# Refining a minibinder against a Terriglobus DUF2147 protein

Target sequence: MKRVFLFFAAAAALCCTAHGQYAPAAPAQTGVLGYWSTDAGSVLHIDRCDGHVCITIVTISKKAPGVTDERNPDASLRSRPICKMAIGTDFALQDPDHAVDGKIYDPESGKTYKAAMTSEGNALHLRGYIGIKMFGRTETWQRTTGQYATCEGTTRR

Starting binder sequence: DDDEEDVNEEDKQIIIKMIIKGLRKNPKAFSKKLFAALESGVGDPLKDAKIFLRLLKRARKRDPKLAKEINKIEKRTRKVIKKLKKEEAAKKKQ

Here is the predicted structure of the unmutated complex.
Amino acid sequence: MKRVFLFFAAAAALCCTAHGQYAPAAPAQTGVLGYWSTDAGSVLHIDRCDGHVCITIVTISKKAPGVTDERNPDASLRSRPICKMAIGTDFALQDPDHAVDGKIYDPESGKTYKAAMTSEGNALHLRGYIGIKMFGRTETWQRTTGQYATCEGTTRR
Amino acid sequence: DDDEEDVNEEDKQIIIKMIIKGLRKNPKAFSKKLFAALESGVGDPLKDAKIFLRLLKRARKRDPKLAKEINKIEKRTRKVIKKLKKEEAAKKKQ
């Protein structure tokens, strides 16, 4: 996906003209912490929170089915925005490259899974599972160190 | 005991249903996928394999028609546990 990185590098010139559409470049980070892109184009921020590690959506993919949490099993939560939502919580950091025993919420399905993360340089392997890791799926995200579109451009549905 | 506390009853029921469904549909493909996941070594595969054995026992009780297929998977799971214990012991000697 070299084409995406080249556009991110060139987007610095575009950032000067677009108020609130682009965040400044994130500082370099190692391990699981930092900013990560999914294959679908969402950007996620992984940082310390409340004595744990959390995952927050900072850009919704244009391929996302909607901008609100409409598939949440709790009807009172369905109008909340997906952007800036903490979809990952309660991860325990074992070492800089491993965070375990967390939970990850998938707004597309409305389901929550147990989760663990492993980083390998610029790749993050997120395993979401039911009960034990044998019954799960691994997604791989790529580290994002350049500018990214902010939620403000997508939250006004 | 500790293994059981890490997995809630709702998740156990989901897994038991997945075992039964997978074995009814295509036992060879289901087994291949499960052991690829277990043998990848992510997390604590020894702990997971022990919990898996307990859930296989419950699945056999729920659908006795699958006993032959579940017995095969149990036997293979025990071999994986033995291998993982060997590997763990070898690392401690280093």

The target is a DUF2147 domain-containing protein from Terriglobus, possibly a single domain of it, and the binder is a helical minibinder of 94 residues. All structures and outcomes here are computed from predicted interfaces, not measured.

The starting site centers on a largely hydrophobic target loop: Ile130, Gly131, Ile132, Lys133, Met134 and Phe135. Binder helix 2 lies against target Ile130, Gly131 and Phe135, helix 3 meets target Met134 and Phe135, and helix 4 covers target Ile132 through Phe135.

Each step modifies the best design so far and is compared with it. Residues belong to the binder unless identified as the target's.

## Step 1: lysine in place of Gly41

Gly41 lies in the loop after helix 3 and has no steady contact with the target. Predicted binding is improved, and Lys41 is carried forward.

The lysine finds no steady partner either, but Phe30 now meets target Phe135, and Val42 meets target His98. Replacing a flexible glycine may help indirectly, by settling the binder's loop.

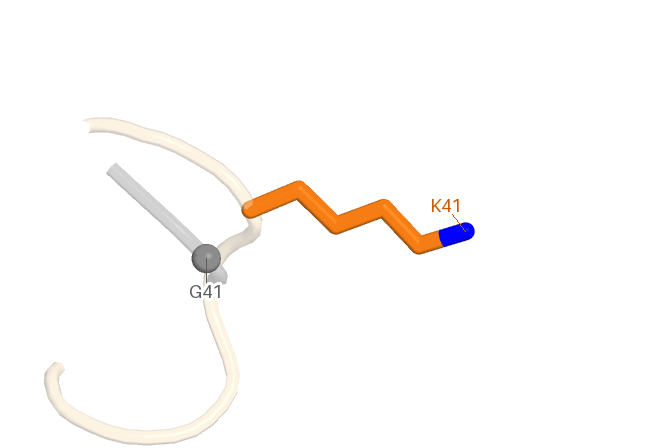
Lysine (orange) in place of Gly41 (gray), with the old binder laid onto the new pose and no target residue (blue in close-ups) near enough to draw. Throughout, dashed lines are the polar contacts of just the one model drawn; the text follows the consensus of the predictions, so the two can differ.

## Step 2: phenylalanine in place of Asp11 and Ile19, tryptophan in place of Ser40

On helix 2, Asp11 touches target Ile130 and Ile19 touches target Phe135, while loop residue Ser40 hydrogen-bonds to target Lys133. The variant is far inferior by the score.

Both phenylalanines keep the old partners, and Trp40 trades the hydrogen bond for contact with target Arg127. Ile14, Phe30 and Val42 lose their packing, which suggests that the added bulk disturbs the surrounding fit.

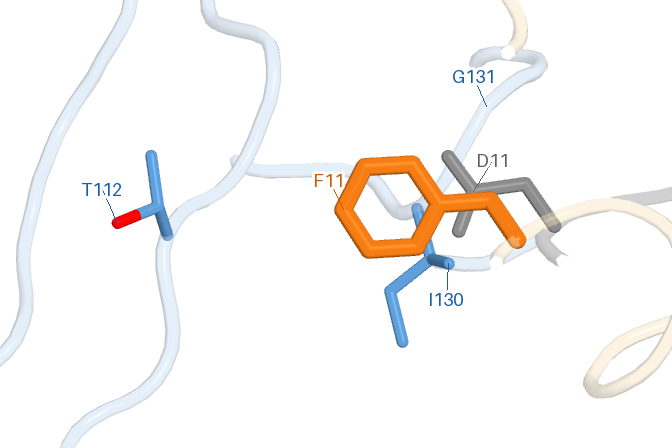
Phenylalanine in place of Asp11, beside target Thr112, Ile130 and Gly131.

## Step 3: phenylalanine in place of Leu34, aspartate in place of Ala37, glycine in place of Leu38

All three helix 3 residues rest against target Met134, and Leu34 also reaches target Phe135. Predicted binding is sharply reduced.

Phe34 keeps both partners, Asp37 forms a salt bridge with target Arg127, and Gly38 loses contact. Val42 shifts from target His98 to target Lys133. The new charge pair probably cannot repay the loss of hydrophobic cover on the methionine, and glycine may also weaken the helix.

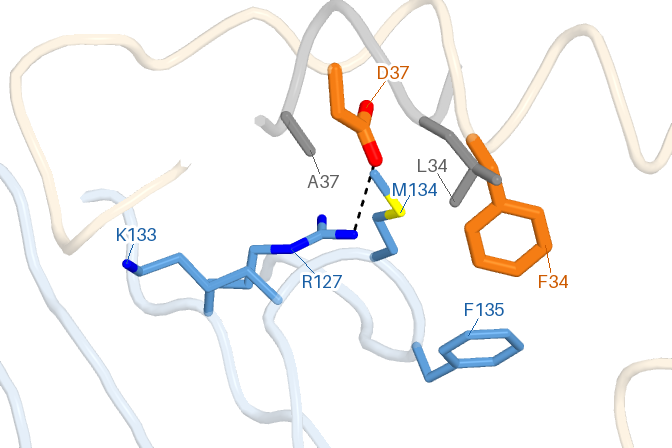
Phenylalanine in place of Leu34 and aspartate in place of Ala37, with target Arg127, Lys133, Met134 and Phe135.

## Step 4: alanine in place of Leu34, glutamate in place of Lys41, arginine in place of Phe52

Leu34 and Phe52 share target Met134 and Phe135, and Phe52, on helix 4, also touches target Ile132. Lys41 has no steady partner. By the score, this combination is far inferior.

The binder can no longer be placed on the target with confidence. A charged arginine amid three hydrophobic side chains is a plausible cause, though it is not tested alone.

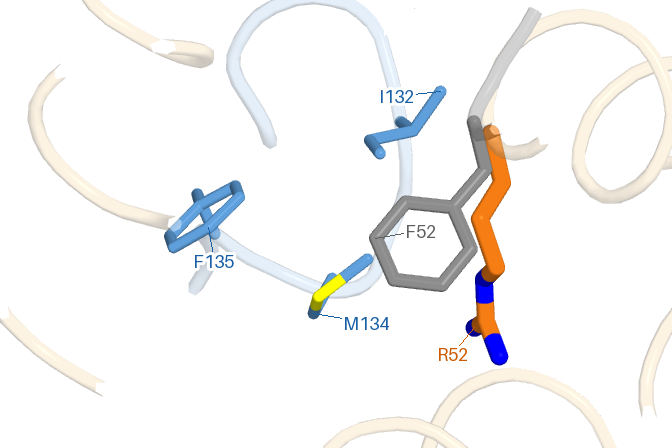
Arginine in place of Phe52, near target Ile132, Met134 and Phe135.

## Step 5: asparagine in place of Asp6, valine in place of Ile15, leucine in place of Phe52

Asp6, on helix 1, makes a backbone hydrogen bond to target Lys114. Ile15, on helix 2, contacts target Ile130 and Phe135, and Phe52 contacts target Ile132, Met134 and Phe135. The result is a large reduction in predicted binding.

No reliable pose emerges. Shrinking two side chains around target Phe135 may leave its ring poorly enclosed.

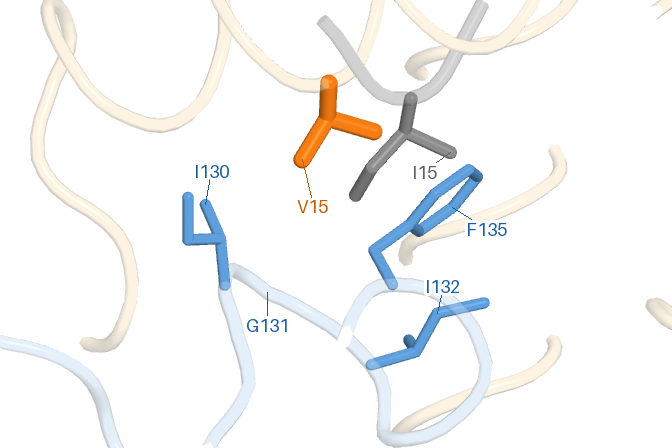
Valine in place of Ile15, with target Ile130, Gly131, Ile132 and Phe135.

## Step 6: glutamate in place of Val7, leucine in place of Ala37, alanine in place of Lys82

Loop residue Val7 touches target Gly131, Ala37 touches target Met134, and Lys82, on helix 5, has no steady partner. This design is superior by the score, and all three substitutions are kept.

Leu37 spans target Arg127 and Met134 and makes a backbone hydrogen bond to target Lys133. Glu7 and Ala82 make no lasting contact, and Phe30 slips from target Phe135. Leucine's longer reach may contribute, but this step cannot apportion the gain.

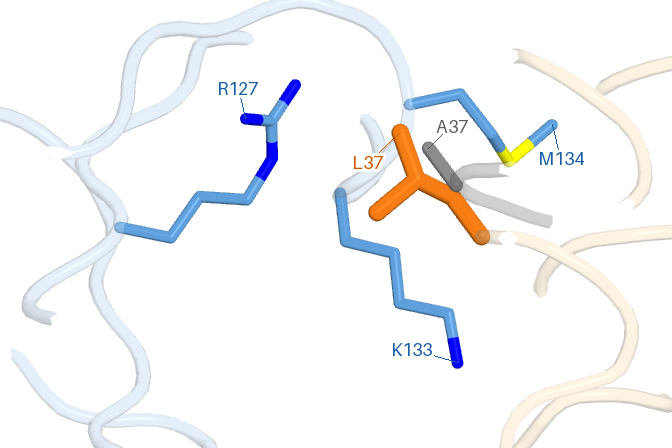
Leucine in place of Ala37, beside target Arg127, Lys133 and Met134.

## Step 7: tyrosine in place of Phe30, lysine in place of Leu38, alanine in place of Val42

Phe30, in a loop, only grazes target Phe135. Leu38 lies against target Met134, and loop residue Val42 makes a backbone hydrogen bond to target Lys133. Predicted binding is greatly reduced.

Tyr30 settles onto target Phe135, but Lys38 and Ala42 disengage, and Leu37 and Ser40 lose their hydrogen bonds to target Lys133. These losses appear to outweigh the aromatic contact.

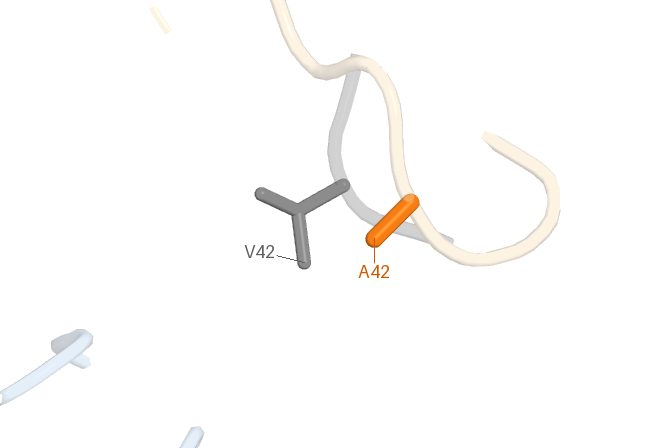
Alanine in place of Val42, with the old binder laid onto the new pose and no target residue in range.

## Step 8: isoleucine in place of Leu37

Leu37 contacts target Arg127 and Met134, with a backbone hydrogen bond to target Lys133. Predicted binding is essentially unchanged, so leucine stays.

Ile37 lacks the hydrogen bond but lies against all three residues. The position seems to accept either branching pattern in a hydrophobic side chain of this size.

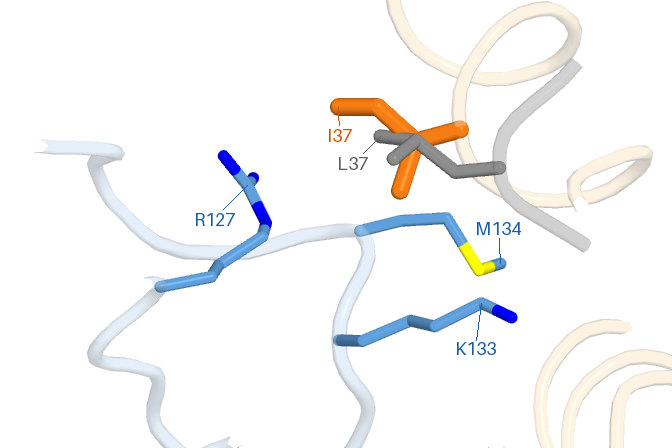
Isoleucine in place of Leu37, with target Arg127, Lys133 and Met134.

## Step 9: phenylalanine in place of Ile15, histidine in place of Val42

Ile15 sits against target Ile130 and Phe135, and Val42 has its backbone hydrogen bond to target Lys133. The pair proves far inferior by the score.

The modelled complex is too uncertain for its contacts to be read. Either ring could crowd a space suited to a compact, branched side chain.

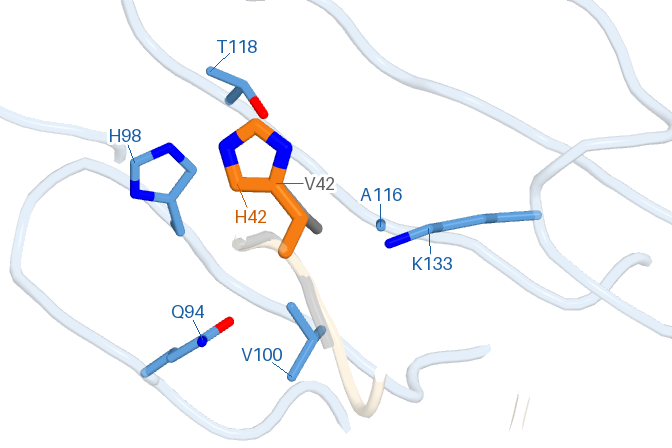
Histidine in place of Val42, laid onto the earlier design's pose, near target Gln94, His98, Val100 and Lys133.

## Step 10: methionine in place of Val42, glutamate in place of Asp48

Val42 bonds through the backbone to target Lys133, while Asp48, on helix 4, touches target Ile132. Lengthening both leaves predicted binding much reduced.

Met42 keeps its hydrogen bond and reaches target His98, Val100 and Ala116. Glu48 adds a salt bridge and a hydrogen bond to target Lys133, and Phe30 and Lys33 gain contacts too. However, Leu34 leaves target Phe135, and Leu37 loses target Arg127 and Lys133. Helix 3 may be displaced, though the contacts do not readily explain so large a drop.

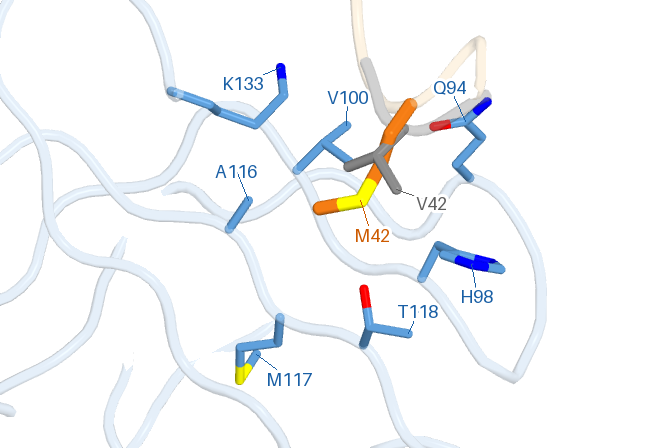
Methionine in place of Val42, with target His98, Val100, Ala116 and Lys133 among the residues drawn.

## Step 11: methionine in place of Leu34

Leu34 rests on target Met134 and Phe135. The two designs are about level by the score, and leucine is retained.

Met34 touches the same pair, so a flexible chain of similar size apparently does the same job.

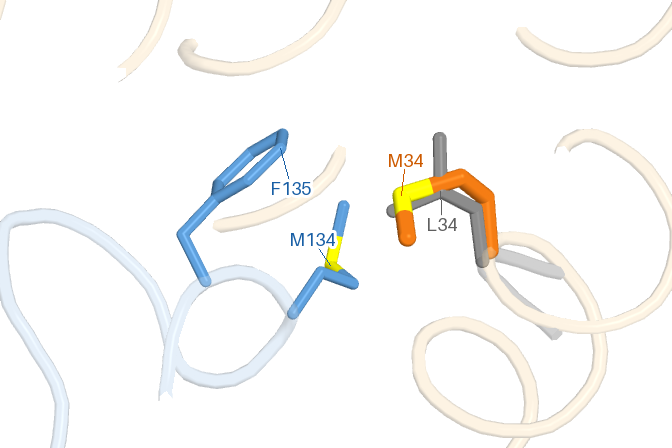
Methionine in place of Leu34, beside target Met134 and Phe135.

## Step 12: aspartate in place of Glu5

Glu5, on helix 1, makes no steady target contact. Predicted binding is about the same, and the substitution is not kept.

Asp5 also has no partner. Shortening a side chain outside the interface while preserving its charge probably alters little.

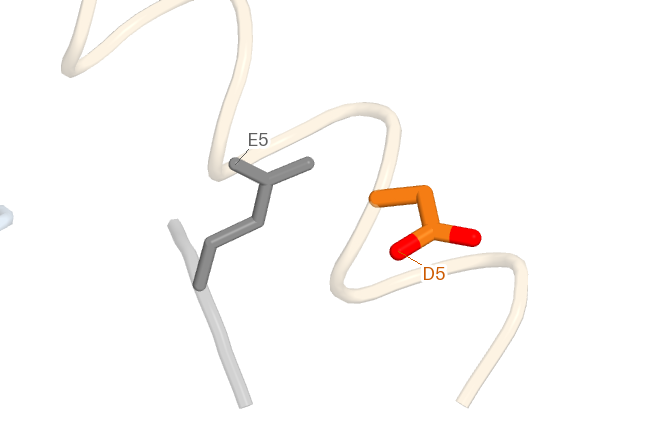
Aspartate in place of Glu5, with the old binder laid onto the new pose and no target residue nearby.

## Step 13: alanine in place of Leu37

This substitution restores the starting residue where leucine touches target Arg127 and Met134 and hydrogen-bonds to target Lys133. Predicted binding is reduced.

Ala37 reaches only target Met134, and Ile14 loses target Ile130. Because it is made alone, this reversal supports a role for leucine in the gain at step 6, probably through broader packing.

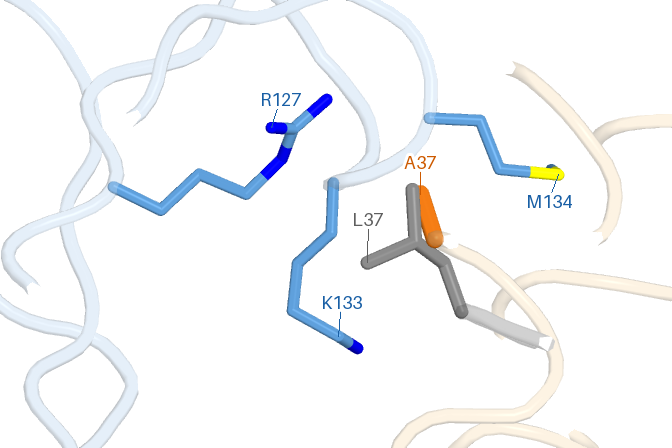
Alanine in place of Leu37, with target Arg127, Lys133 and Met134.

## Step 14: histidine in place of Asp6, leucine in place of Phe30, tyrosine in place of Lys41

In the best design so far, Asp6 has no steady partner, Phe30 brushes target Phe135, and Lys41 makes a backbone hydrogen bond to target Gln94. The score rates the variant far inferior.

The prediction yields no trustworthy placement, and the modest contacts of the old residues do not reveal which substitution is responsible.

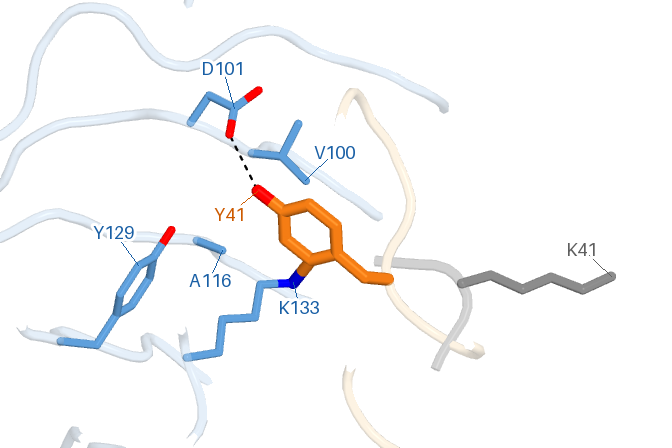
Tyrosine in place of Lys41, near target Val100, Asp101, Ala116, Tyr129 and Lys133.

## Step 15: proline in place of Glu5

Glu5 still has no lasting contact with the target. Predicted binding is effectively unchanged, so glutamate remains.

Pro5 makes no steady contact either. Proline often disrupts helices, but this close to the chain's start any distortion may spare the interface.

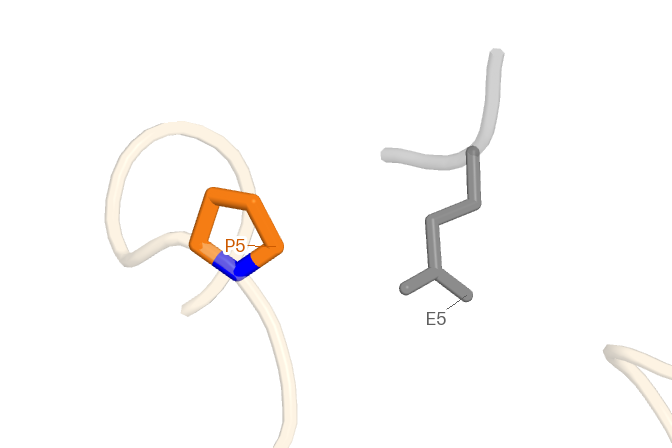
Proline in place of Glu5, with the old binder laid onto the new pose and no target residue close enough to show.

## Step 16: valine in place of Ile15, lysine in place of Leu37

Ile15 contacts target Ile130 and Phe135, while Leu37 engages target Arg127, Lys133 and Met134. Together, the substitutions greatly reduce predicted binding.

The binder's position becomes uncertain. Valine offers less hydrophobic surface, and lysine brings a positive charge near target Arg127 and Lys133, so either could be at fault.

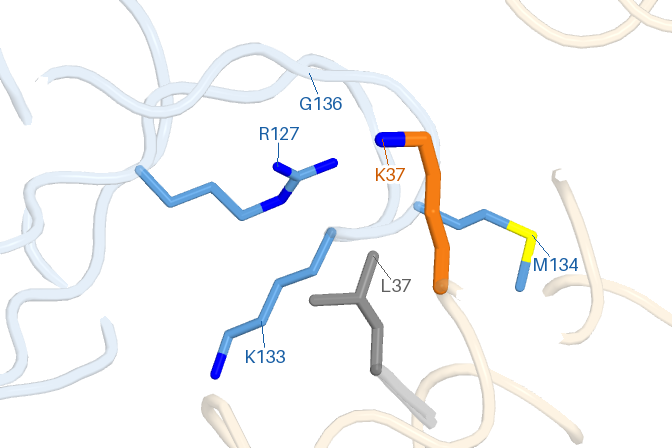
Lysine in place of Leu37, with target Arg127, Lys133, Met134 and Gly136.

## Step 17: lysine in place of Leu34, asparagine in place of Asp44

Leu34 touches target Met134 and Phe135, whereas loop residue Asp44 has no steady partner. Predicted binding is improved, and both substitutions are carried forward.

Lys34 keeps only target Met134, presumably using the hydrocarbon part of its side chain, while Phe30 closes onto target Phe135. Asn44 makes no steady contact. The gain could reflect this repacking or the binder's more positive charge, and neither substitution can be credited alone.

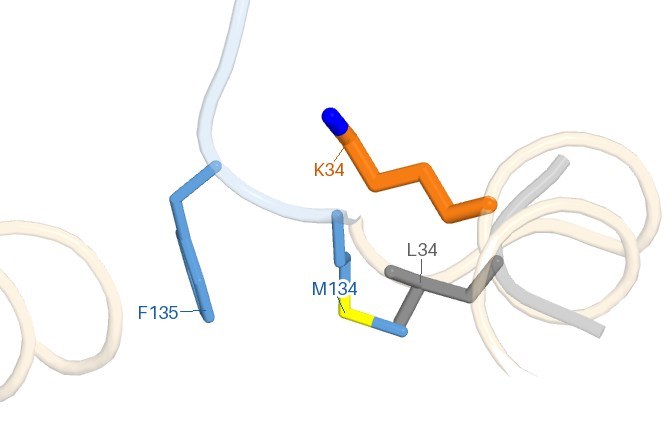
Lysine in place of Leu34, beside target Met134 and Phe135.

## Step 18: serine in place of Asp11, glycine in place of Lys34

Asp11 lies against target Ile130, and Lys34 against target Met134. The variant is inferior by the score and is set aside.

Ser11 and Gly34 scarcely reach those partners. Both may be too small to maintain the packing, and glycine may loosen helix 3.

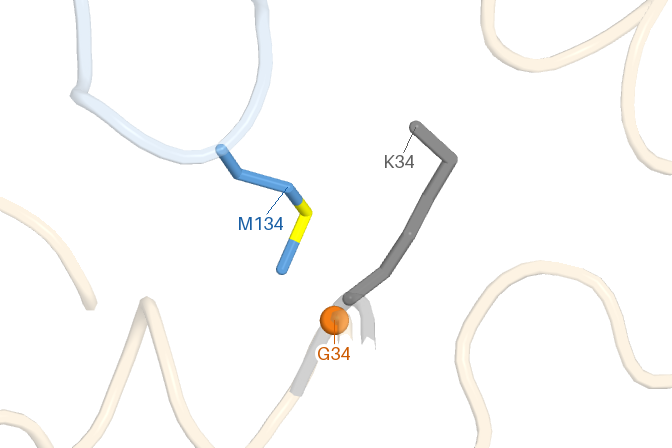
Glycine in place of Lys34, near target Met134.

## The resulting design

The best design overall comes from step 17: DDDEEDENEEDKQIIIKMIIKGLRKNPKAFSKKKFALLESKVGNPLKDAKIFLRLLKRARKRDPKLAKEINKIEKRTRKVIAKLKKEEAAKKKQ

It carries glutamate in place of Val7, lysine in place of Leu34 and Gly41, leucine in place of Ala37, asparagine in place of Asp44, and alanine in place of Lys82. It is far superior to the start by the score, and its interface is predicted with confidence. In this model, Glu7 also forms a salt bridge with target Lys114 and touches target Gly131.

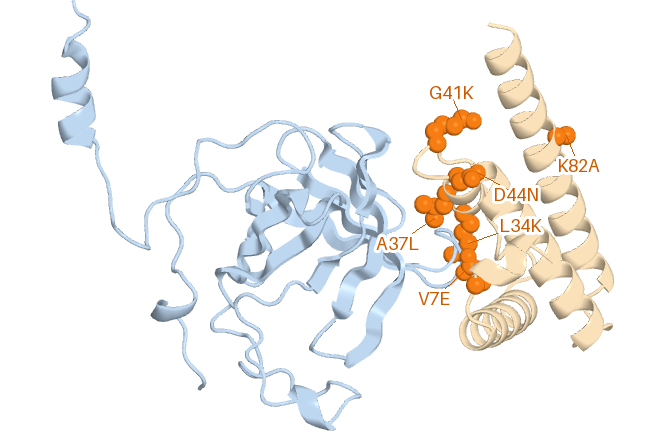
The whole final complex, with the target pale blue, the binder pale orange and side chains that differ from the start as orange spheres.

## What this target wants from a binder

The predictions favor a hydrophobic cradle for the target loop from Ile130 to Phe135. Aliphatic Ile14 and Ile15, helped by Asp11, cover target Ile130. Ile15, Met18, Ile19 and the rings of Phe30 and Phe52 surround target Phe135, while Asp48, Ile51 and Phe52 hold target Ile132.

Around target Met134, the favored designs have leucine or isoleucine at binder position 37, leucine at 38, and a long side chain at 34, where leucine, methionine and lysine all appear workable. Polar contacts line the edge: Asp48 pairs with target Lys133, and backbone hydrogen bonds link Val42 to target Lys133, and Lys41 and Gly43 to target Gln94. At position 41, lysine is preferred to glycine.

The predictions disfavor alanine at 37. They also argue against a charge at 37, glycine at 34, added aromatic bulk on helix 2, and replacing Ile15, Leu38, Val42 or Phe52, although that evidence comes only from combined substitutions. Above all, they favor preserving the fit around the target loop over adding salt bridges or extra contacts at its expense.